# Mutating a nanobody against IFT25

The target is the IFT25 protein from jawed vertebrates: MFPQEFIIGFPKCVKISKVAIQCYLVRTLRIERSVSKDPVGFQQCIEKDLQHTEGHLQMEEFPLPDFQATYLRFIIKSGFDHFVSVHRVMAEGTAENT

The starting nanobody, numbered sequentially rather than by an antibody scheme: EVQLVESGGGVVQPGGSLRLSCAASGFTISDYDMSWVRQAPGKGPEWVSSIQSNPIIKLYADSVKGRFTISRDNSKNTLYLQMNSLRPEDTALYYCARDRDDGHNGLYDVSSQGTLVTVSS

The predicted pose of the binder on its target:
């Protein structure tokens, strides 16, 4: 049932430059960020309607303008079918030395 | 038994490129967070980049952003660091390390011996 969501967290606050997702049957995807210590206070970064070709994974890459985040929330708002699948998630960014 | 062996270091001019490799044995590289660390002469260790496995998260120090790329090849159980646009301040001993599974930054339970990268004219 929609919406479906999941959260990824970082060990510290990072600046995110790219997110990628490999998924199937996802129609509307929203990505949010939080800079809070806990996974609350999310702000929208991206919302996009994805394309679907039967039998082919959706390979989406989102360059981002170095948004700060301690958490990213992925929200699947709708799909092309009753179910969707997420096969791979990638995030890329910078963090301070520690 | 558990071992990391790195290669690919050398001497290169400013603006040049090198690719470091880190072959793992005794464990599956994709089950762990992996890091590259460097130590310049007379300085302490400096974290350079990490790749986390699930989800895949690639993180870089500000000093190498846009110039270095971390990657891995799970079929070869090998971690890589592609270093482009090298600068003299990148001169250091580079080693790869397996992060501890308890989420503590800068704590490694296995590391390689290191390969020297010298960037000079």
């Amino acid at each position: 049932m929609f919406p479906q969501e999941f959260i990824i967290g970082f060990p510290k606050c990072v600046k995110i430059s790219k997110v990628a997702i490999q998924c199937y049957l996802v129609r509307t995807l929203r990505i949010e960020r939080s800079v809070s210590k806990d996974p609350v206070g999310f702000q929208q970064c991206i919302e996009k309607d994805l394309q679907h070709t039967e039998g082919h994974l959706q390979m989406e890459e989102f360059p981002l303008p170095d948004f700060q985040a301690t958490y990213l929330r992925f929200i699947i708002k709708s799909g092309f079918d009753h179910f969707v699948s997420v096969h791979r998630v990638m995030a890329e960014g910078t963090a301070e030395n520690t | 038994e558990v071992q990391l062996v790195e290669s690919g270091g050398g001497v290169v001019q400013p603006g040049g490129s090198l690719r470091l490799s880190c072959a793992a044995s005794g464990f599956t590289i994709s089950d762990y967070d992996m890091s590259w660390v460097r130590q310049a002469p007379g300085k302490g260790p400096e974290w350079v980049s990490s790749i986390q496995s699930n989800p895949i998260i690639k993180l870089y120090a500000d000093s190498v952003k846009g110039r270095f790329t971390i990657s891995r090849d799970n079929s070869k159980n090998t971690l890589y660091l592609q270093m482009n646009s090298l600068r003299p301040e990148d001169t250091a001993l580079y080693y790869c390390a397996r992060d501890r599974d308890d989420g503590h930054n800068g704590l490694y339970d296995v590391s390689s011996q290191g390969t020297l990268v010298t960037v000079s004219s």

Every structure and binding outcome here is a computed prediction, and nothing has been measured.

## Candidate 1

With Q to I at position 52 and P to M at position 55, the binder's predicted affinity falls sharply. In the parent (the best design so far), Q52 only grazes target P11, while P55 rests against target I8 and V89. The mutant has no reliable pose. Losing the better-connected proline is the likelier cause, but the pair cannot be separated.

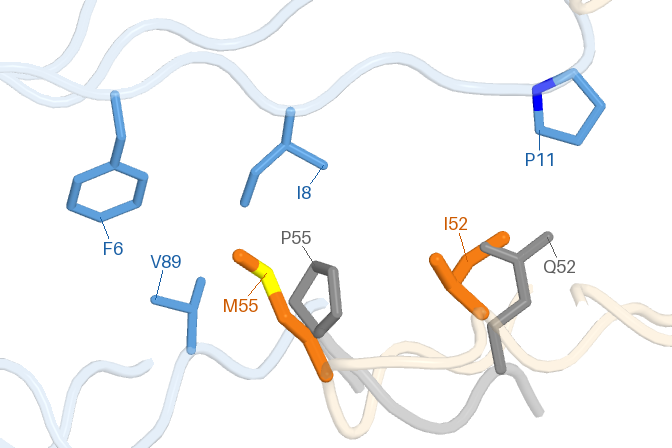
Q to I at 52 and P to M at 55 near target F6, I8, P11 and V89, with old side chains gray, new ones orange and target residues blue. Each close-up shows one of several predicted models, with close polar atoms joined by dashes; the text counts only contacts that most of the models share.

## Candidate 2

Against the parent, I to G at position 56 likely loses heavily on binding. Binder I56 lies against target R88 and M90, and its backbone hydrogen-bonds to that of target V89 and A91, as paired strands do. Glycine gives no dependable pose, probably because it both removes the packing and loosens the backbone.

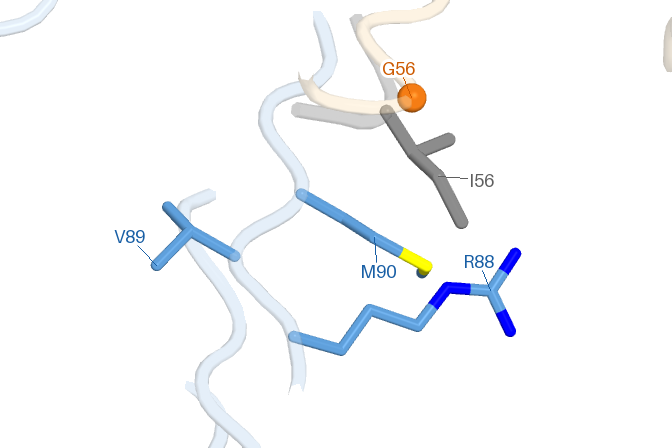
I to G at 56, beside target R88, V89 and M90.

## Candidate 3

Combining I to Y at position 56 with I to V at position 57 gives a predicted loss in affinity. The parent's isoleucines cover target R88 and M90, and target F10, respectively. Tyrosine may fit awkwardly, and the shorter valine may reach F10 less well, but the pose is too uncertain to tell.

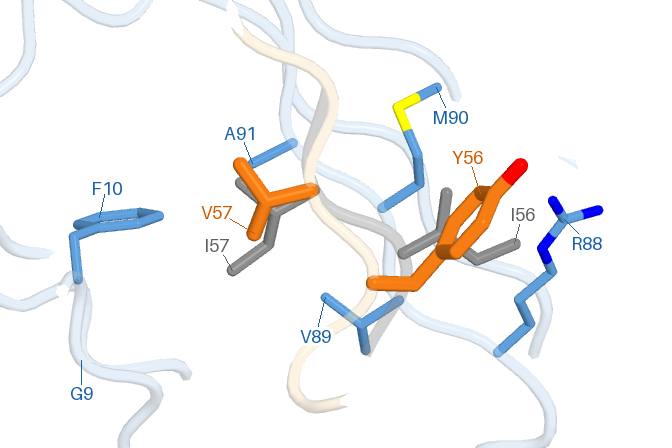
I to Y at 56 and I to V at 57, with target G9, F10, R88 and M90.

## Candidate 4

With I to W at position 56, modelled affinity falls. Tryptophan offers plenty of nonpolar surface for target R88 and M90, yet no convincing complex forms. Shape therefore seems to matter: isoleucine is compact and beta-branched, which suits strand pairing.

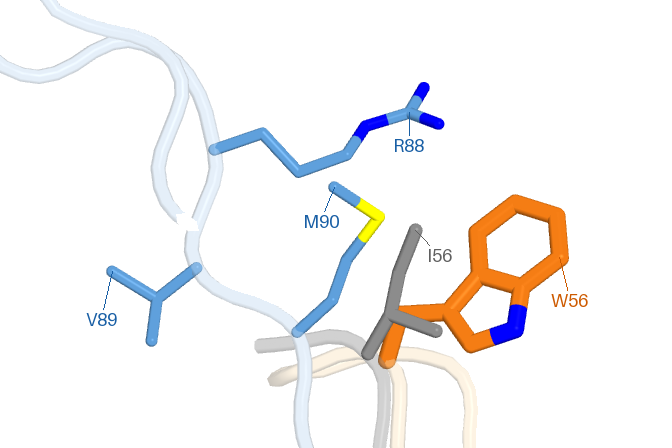
I to W at 56, beside target R88, V89 and M90.

## Candidate 5

P to L at position 55 likely loses to the parent on binding by a wide margin. Leucine could in principle cover target I8 and V89 as proline does, but the binder can no longer be placed reliably. Proline's ring may supply both a close fit and a backbone restraint ahead of the paired strand.

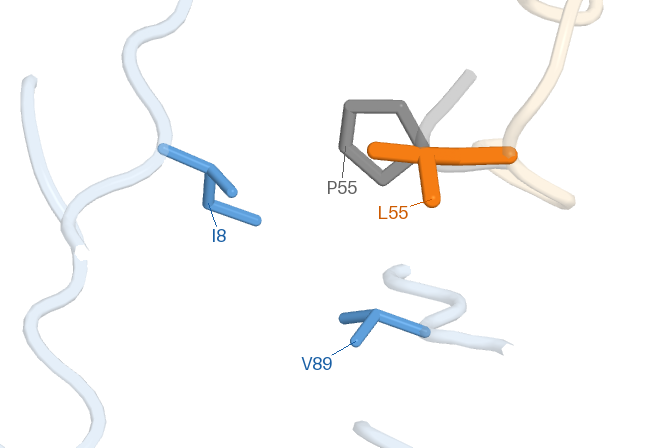
P to L at 55, overlaid on the parent's pose, with target I8 and V89.

## Candidate 6

For I to Y at position 56 plus K to A at position 58, the prediction is a loss in affinity. Binder K58 continues the pairing begun by I56, bonding to the backbone of target A91 and G93 while leaning on target E92. The mutant's pose is unresolved. An aromatic at 56 is again suspect, so alanine's share is unknown.

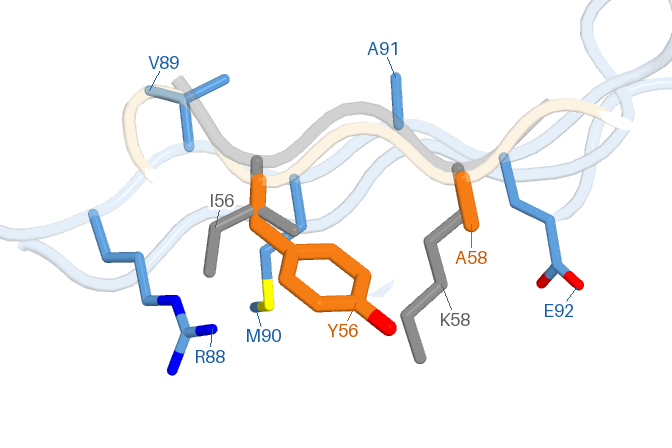
I to Y at 56 and K to A at 58, along target R88 through E92.

## Candidate 7

With K to N at position 58, predicted affinity drops steeply. No trustworthy pose remains to show the backbone bonds to target A91 and G93. Lost packing on target E92 seems an incomplete explanation, since the alanine-containing candidate suffers less. Asparagine's poor fit to strand geometry may be the larger problem.

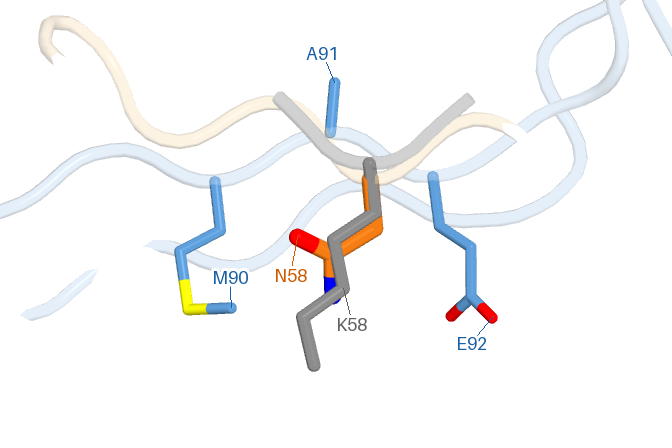
K to N at 58, beside target M90, A91 and E92.

## Candidate 8

Against the parent, P to L at position 55 with I to R at position 57 likely loses badly on binding. The original residues meet a nonpolar patch of target I8, V89 and F10, and the mutant finds no clear pose. A charge beside F10 looks unhelpful, but the leucine is already very damaging alone.

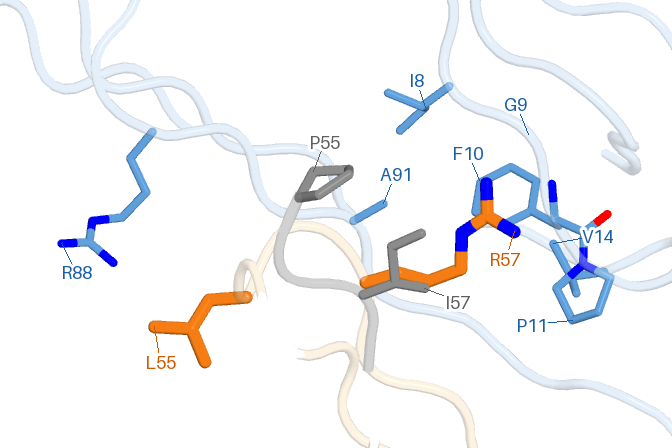
P to L at 55 and I to R at 57, overlaid on the parent's pose near target I8, F10 and V14.

## Candidate 9

Pairing Q to I at position 52 with L to T at position 59 brings a large computed loss in affinity. Binder Q52 is marginal against target P11, whereas L59 sits on target V14 and G93. The smaller, more polar threonine may cover that spot poorly. However, no pose is reliable, and I52 also appears in candidate 1, so either mutation could be responsible.

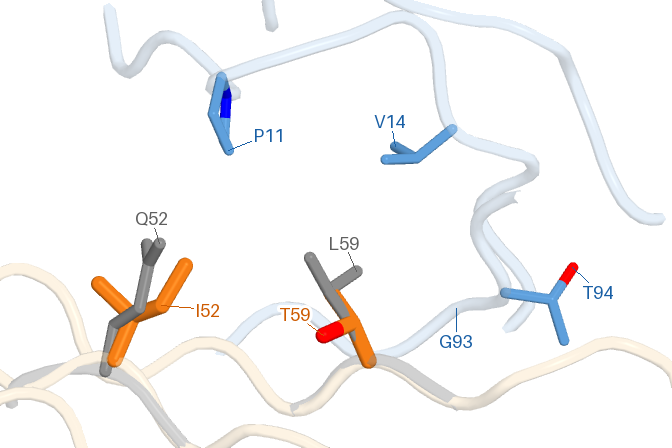
Q to I at 52 and L to T at 59, overlaid on the parent's pose, with target P11, V14, G93 and T94.

## Candidate 10

With P to F at position 55 and H to G at position 104, expected affinity falls. Binder H104 has no lasting target contact, so suspicion rests on replacing the proline against target I8 and V89 with a bulky aromatic. The mutant's uncertain placement leaves this an inference.

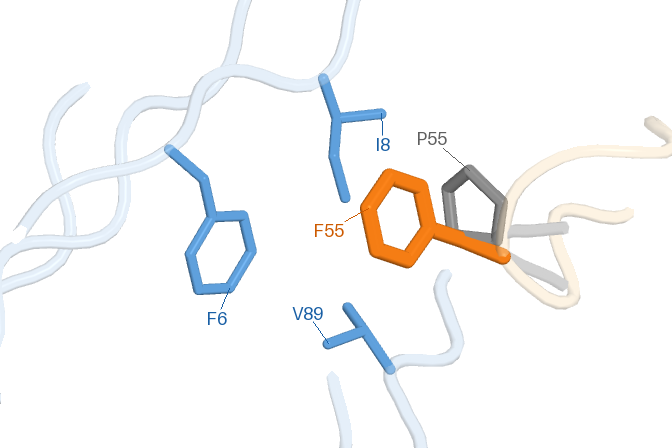
P to F at 55, near target F6, I8 and V89.

## Candidate 11

L to M at position 59 likely ties with the parent on binding. Methionine keeps the contacts with target V14 and G93 and also reaches target F10 and T94, while binder W47 loses touch with target N97. Another nonpolar side chain seems acceptable, though its wider reach brings no net benefit. The starting design remains the parent.

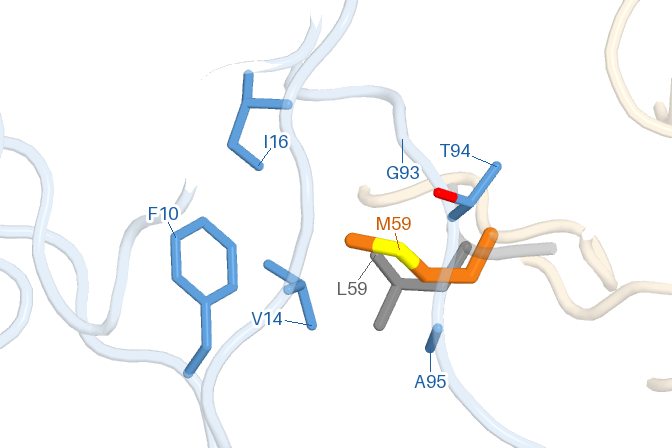
L to M at 59, among target F10, V14, G93 and T94.

## Candidate 12

H to G at position 104 together with L to D at position 107 yields a predicted gain in affinity. Neither old residue holds a target contact, nor does D107, and G104 merely brushes target N97. Binder D62 also ends up near the like-charged target E96, so the contacts do not explain the gain. Both mutations carry forward into the new parent.

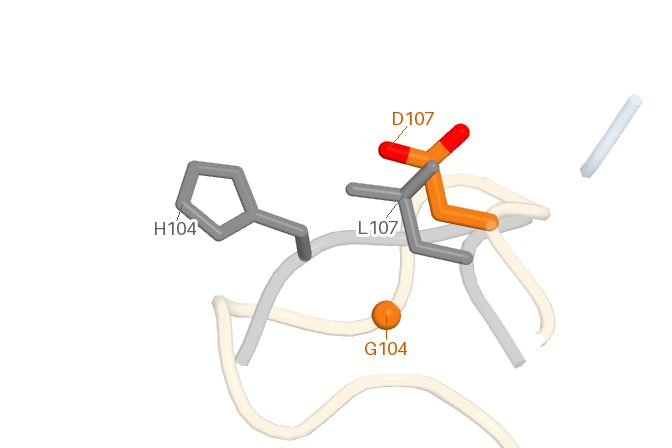
H to G at 104 and L to D at 107, with no target residue close enough to draw.

## Candidate 13

With G to D at position 106, predicted affinity holds steady. Glycine skims target T98, and aspartate makes no persistent contact, suggesting that this light touch is dispensable. The mutation is not kept.

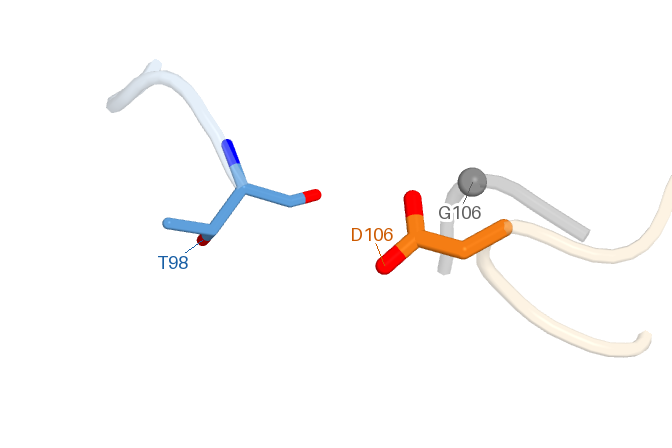
G to D at 106, near target T98.

## Candidate 14

Against the parent, P to F at position 55 with G to L at position 106 likely loses severely on binding. Binder P55 normally contacts target I8 and V89, G106 hardly reaches target T98, and the mutant has no credible pose. Every candidate lacking this proline fares poorly, which points to position 55, although L106 may add to the damage.

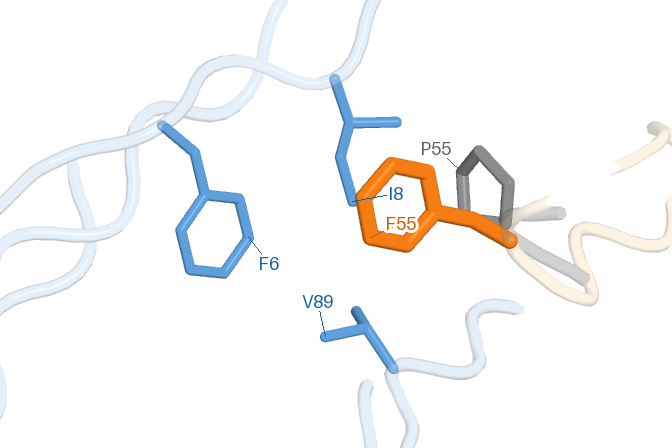
P to F at 55, with target F6, I8 and V89.

## Candidate 15

For D to W at position 33, the computed result is a gain in affinity. Aspartate has no stable contact here, whereas tryptophan settles against target P11. Aromatic faces pack well on proline rings, so the added nonpolar contact plausibly explains the gain. W33 joins the parent.

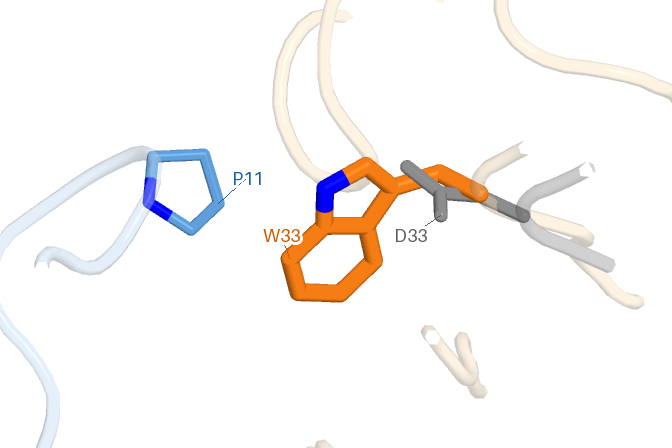
D to W at 33, beside target P11.

## Candidate 16

With D to G at position 102, modelled affinity rises. Aspartate presses against target P11 and glycine scarcely touches it, but neighboring binder G103 gains a backbone hydrogen bond to target K12. Glycine's flexibility may let the loop reach that bond, and removing a charge beside proline could also help. G102 is carried forward.

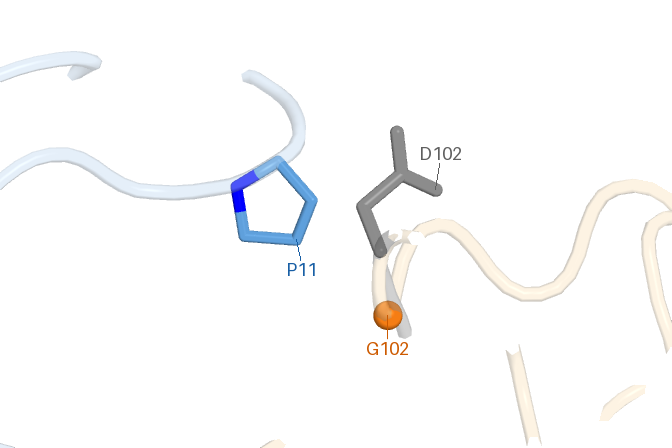
D to G at 102, beside target P11.

## Candidate 17

L to I at position 59 with D to L at position 101 likely ties with the parent on binding. Binder L59 now rests on target P11 and V14, and isoleucine keeps both and adds target T94. Position 101 only grazes P11 either way. Binder K65 also comes near target K15, a like-charge pairing that might offset any benefit. The parent stays.

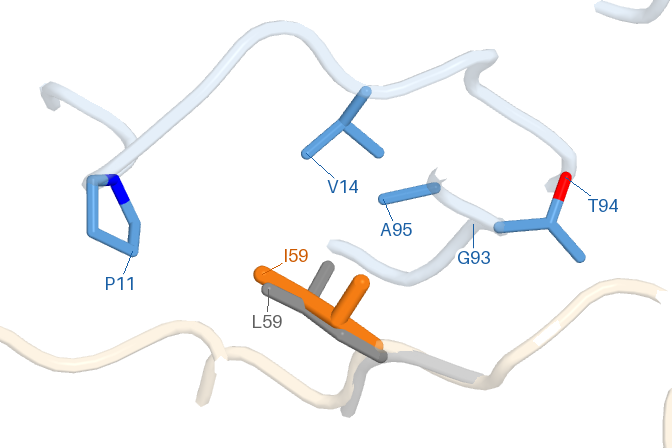
L to I at 59, among target P11, V14, G93 and T94.

## Candidate 18

L to K at position 59 plus D to I at position 101 produces a large predicted loss in affinity. No pose is dependable, but lysine would put a charge where leucine covers the nonpolar target P11 and V14. Since binder position 101 is peripheral and accepts leucine in candidate 17, lysine is the likelier cause, though it is not tested alone.

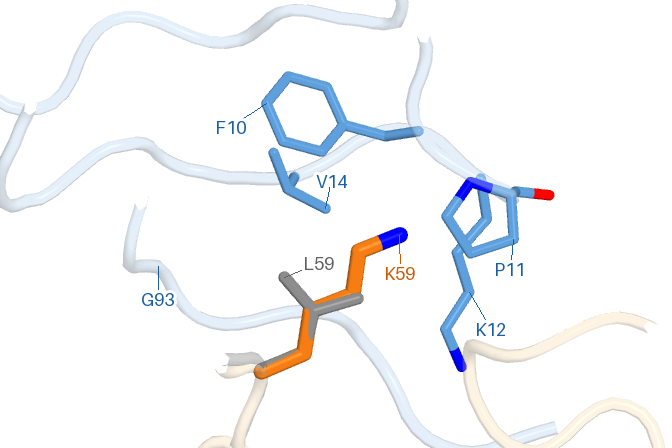
L to K at 59, overlaid on the parent's pose, with target F10, P11, K12 and V14.

## What the predictions favor

The best design is candidate 16, whose predicted binding is far better than the start's: EVQLVESGGGVVQPGGSLRLSCAASGFTISDYWMSWVRQAPGKGPEWVSSIQSNPIIKLYADSVKGRFTISRDNSKNTLYLQMNSLRPEDTALYYCARDRDGGGNGDYDVSSQGTLVTVSS

It carries D to W at position 33, D to G at 102, H to G at 104 and L to D at 107, and its interface is modelled with confidence.

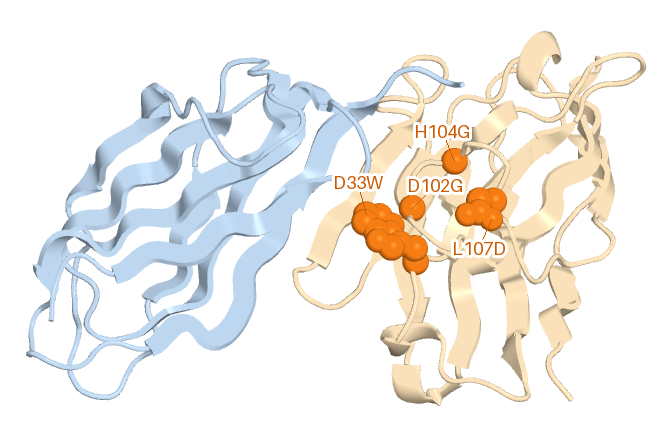
The final complex, with the target pale blue, the binder pale orange and side chains that differ from the start as orange spheres.

The predictions favor a binder that pairs a strand with target V89 through A95, using the backbones of binder I56, K58 and Y60. Around that pairing, they prefer proline at 55 against target I8 and V89, isoleucine at 56 against R88 and M90, and a medium-sized nonpolar residue at 59 against V14. Binder I57 covers target F10, though it is never varied alone.

Further along, binder D62 and K65 form salt bridges with target K15 and D66, respectively. Binder W47 lies on target A95 and N97, and binder E46 hydrogen-bonds to that same N97. These positions go untested. The gains traceable to single mutations lie at the target's P11 and K12 loop, which favors tryptophan at binder position 33 and glycine at 102.

The changes to avoid, by these predictions, are replacing binder P55, putting glycine or a large aromatic at 56, and putting asparagine at 58. Polar or charged residues at 59 are probably unfavorable too.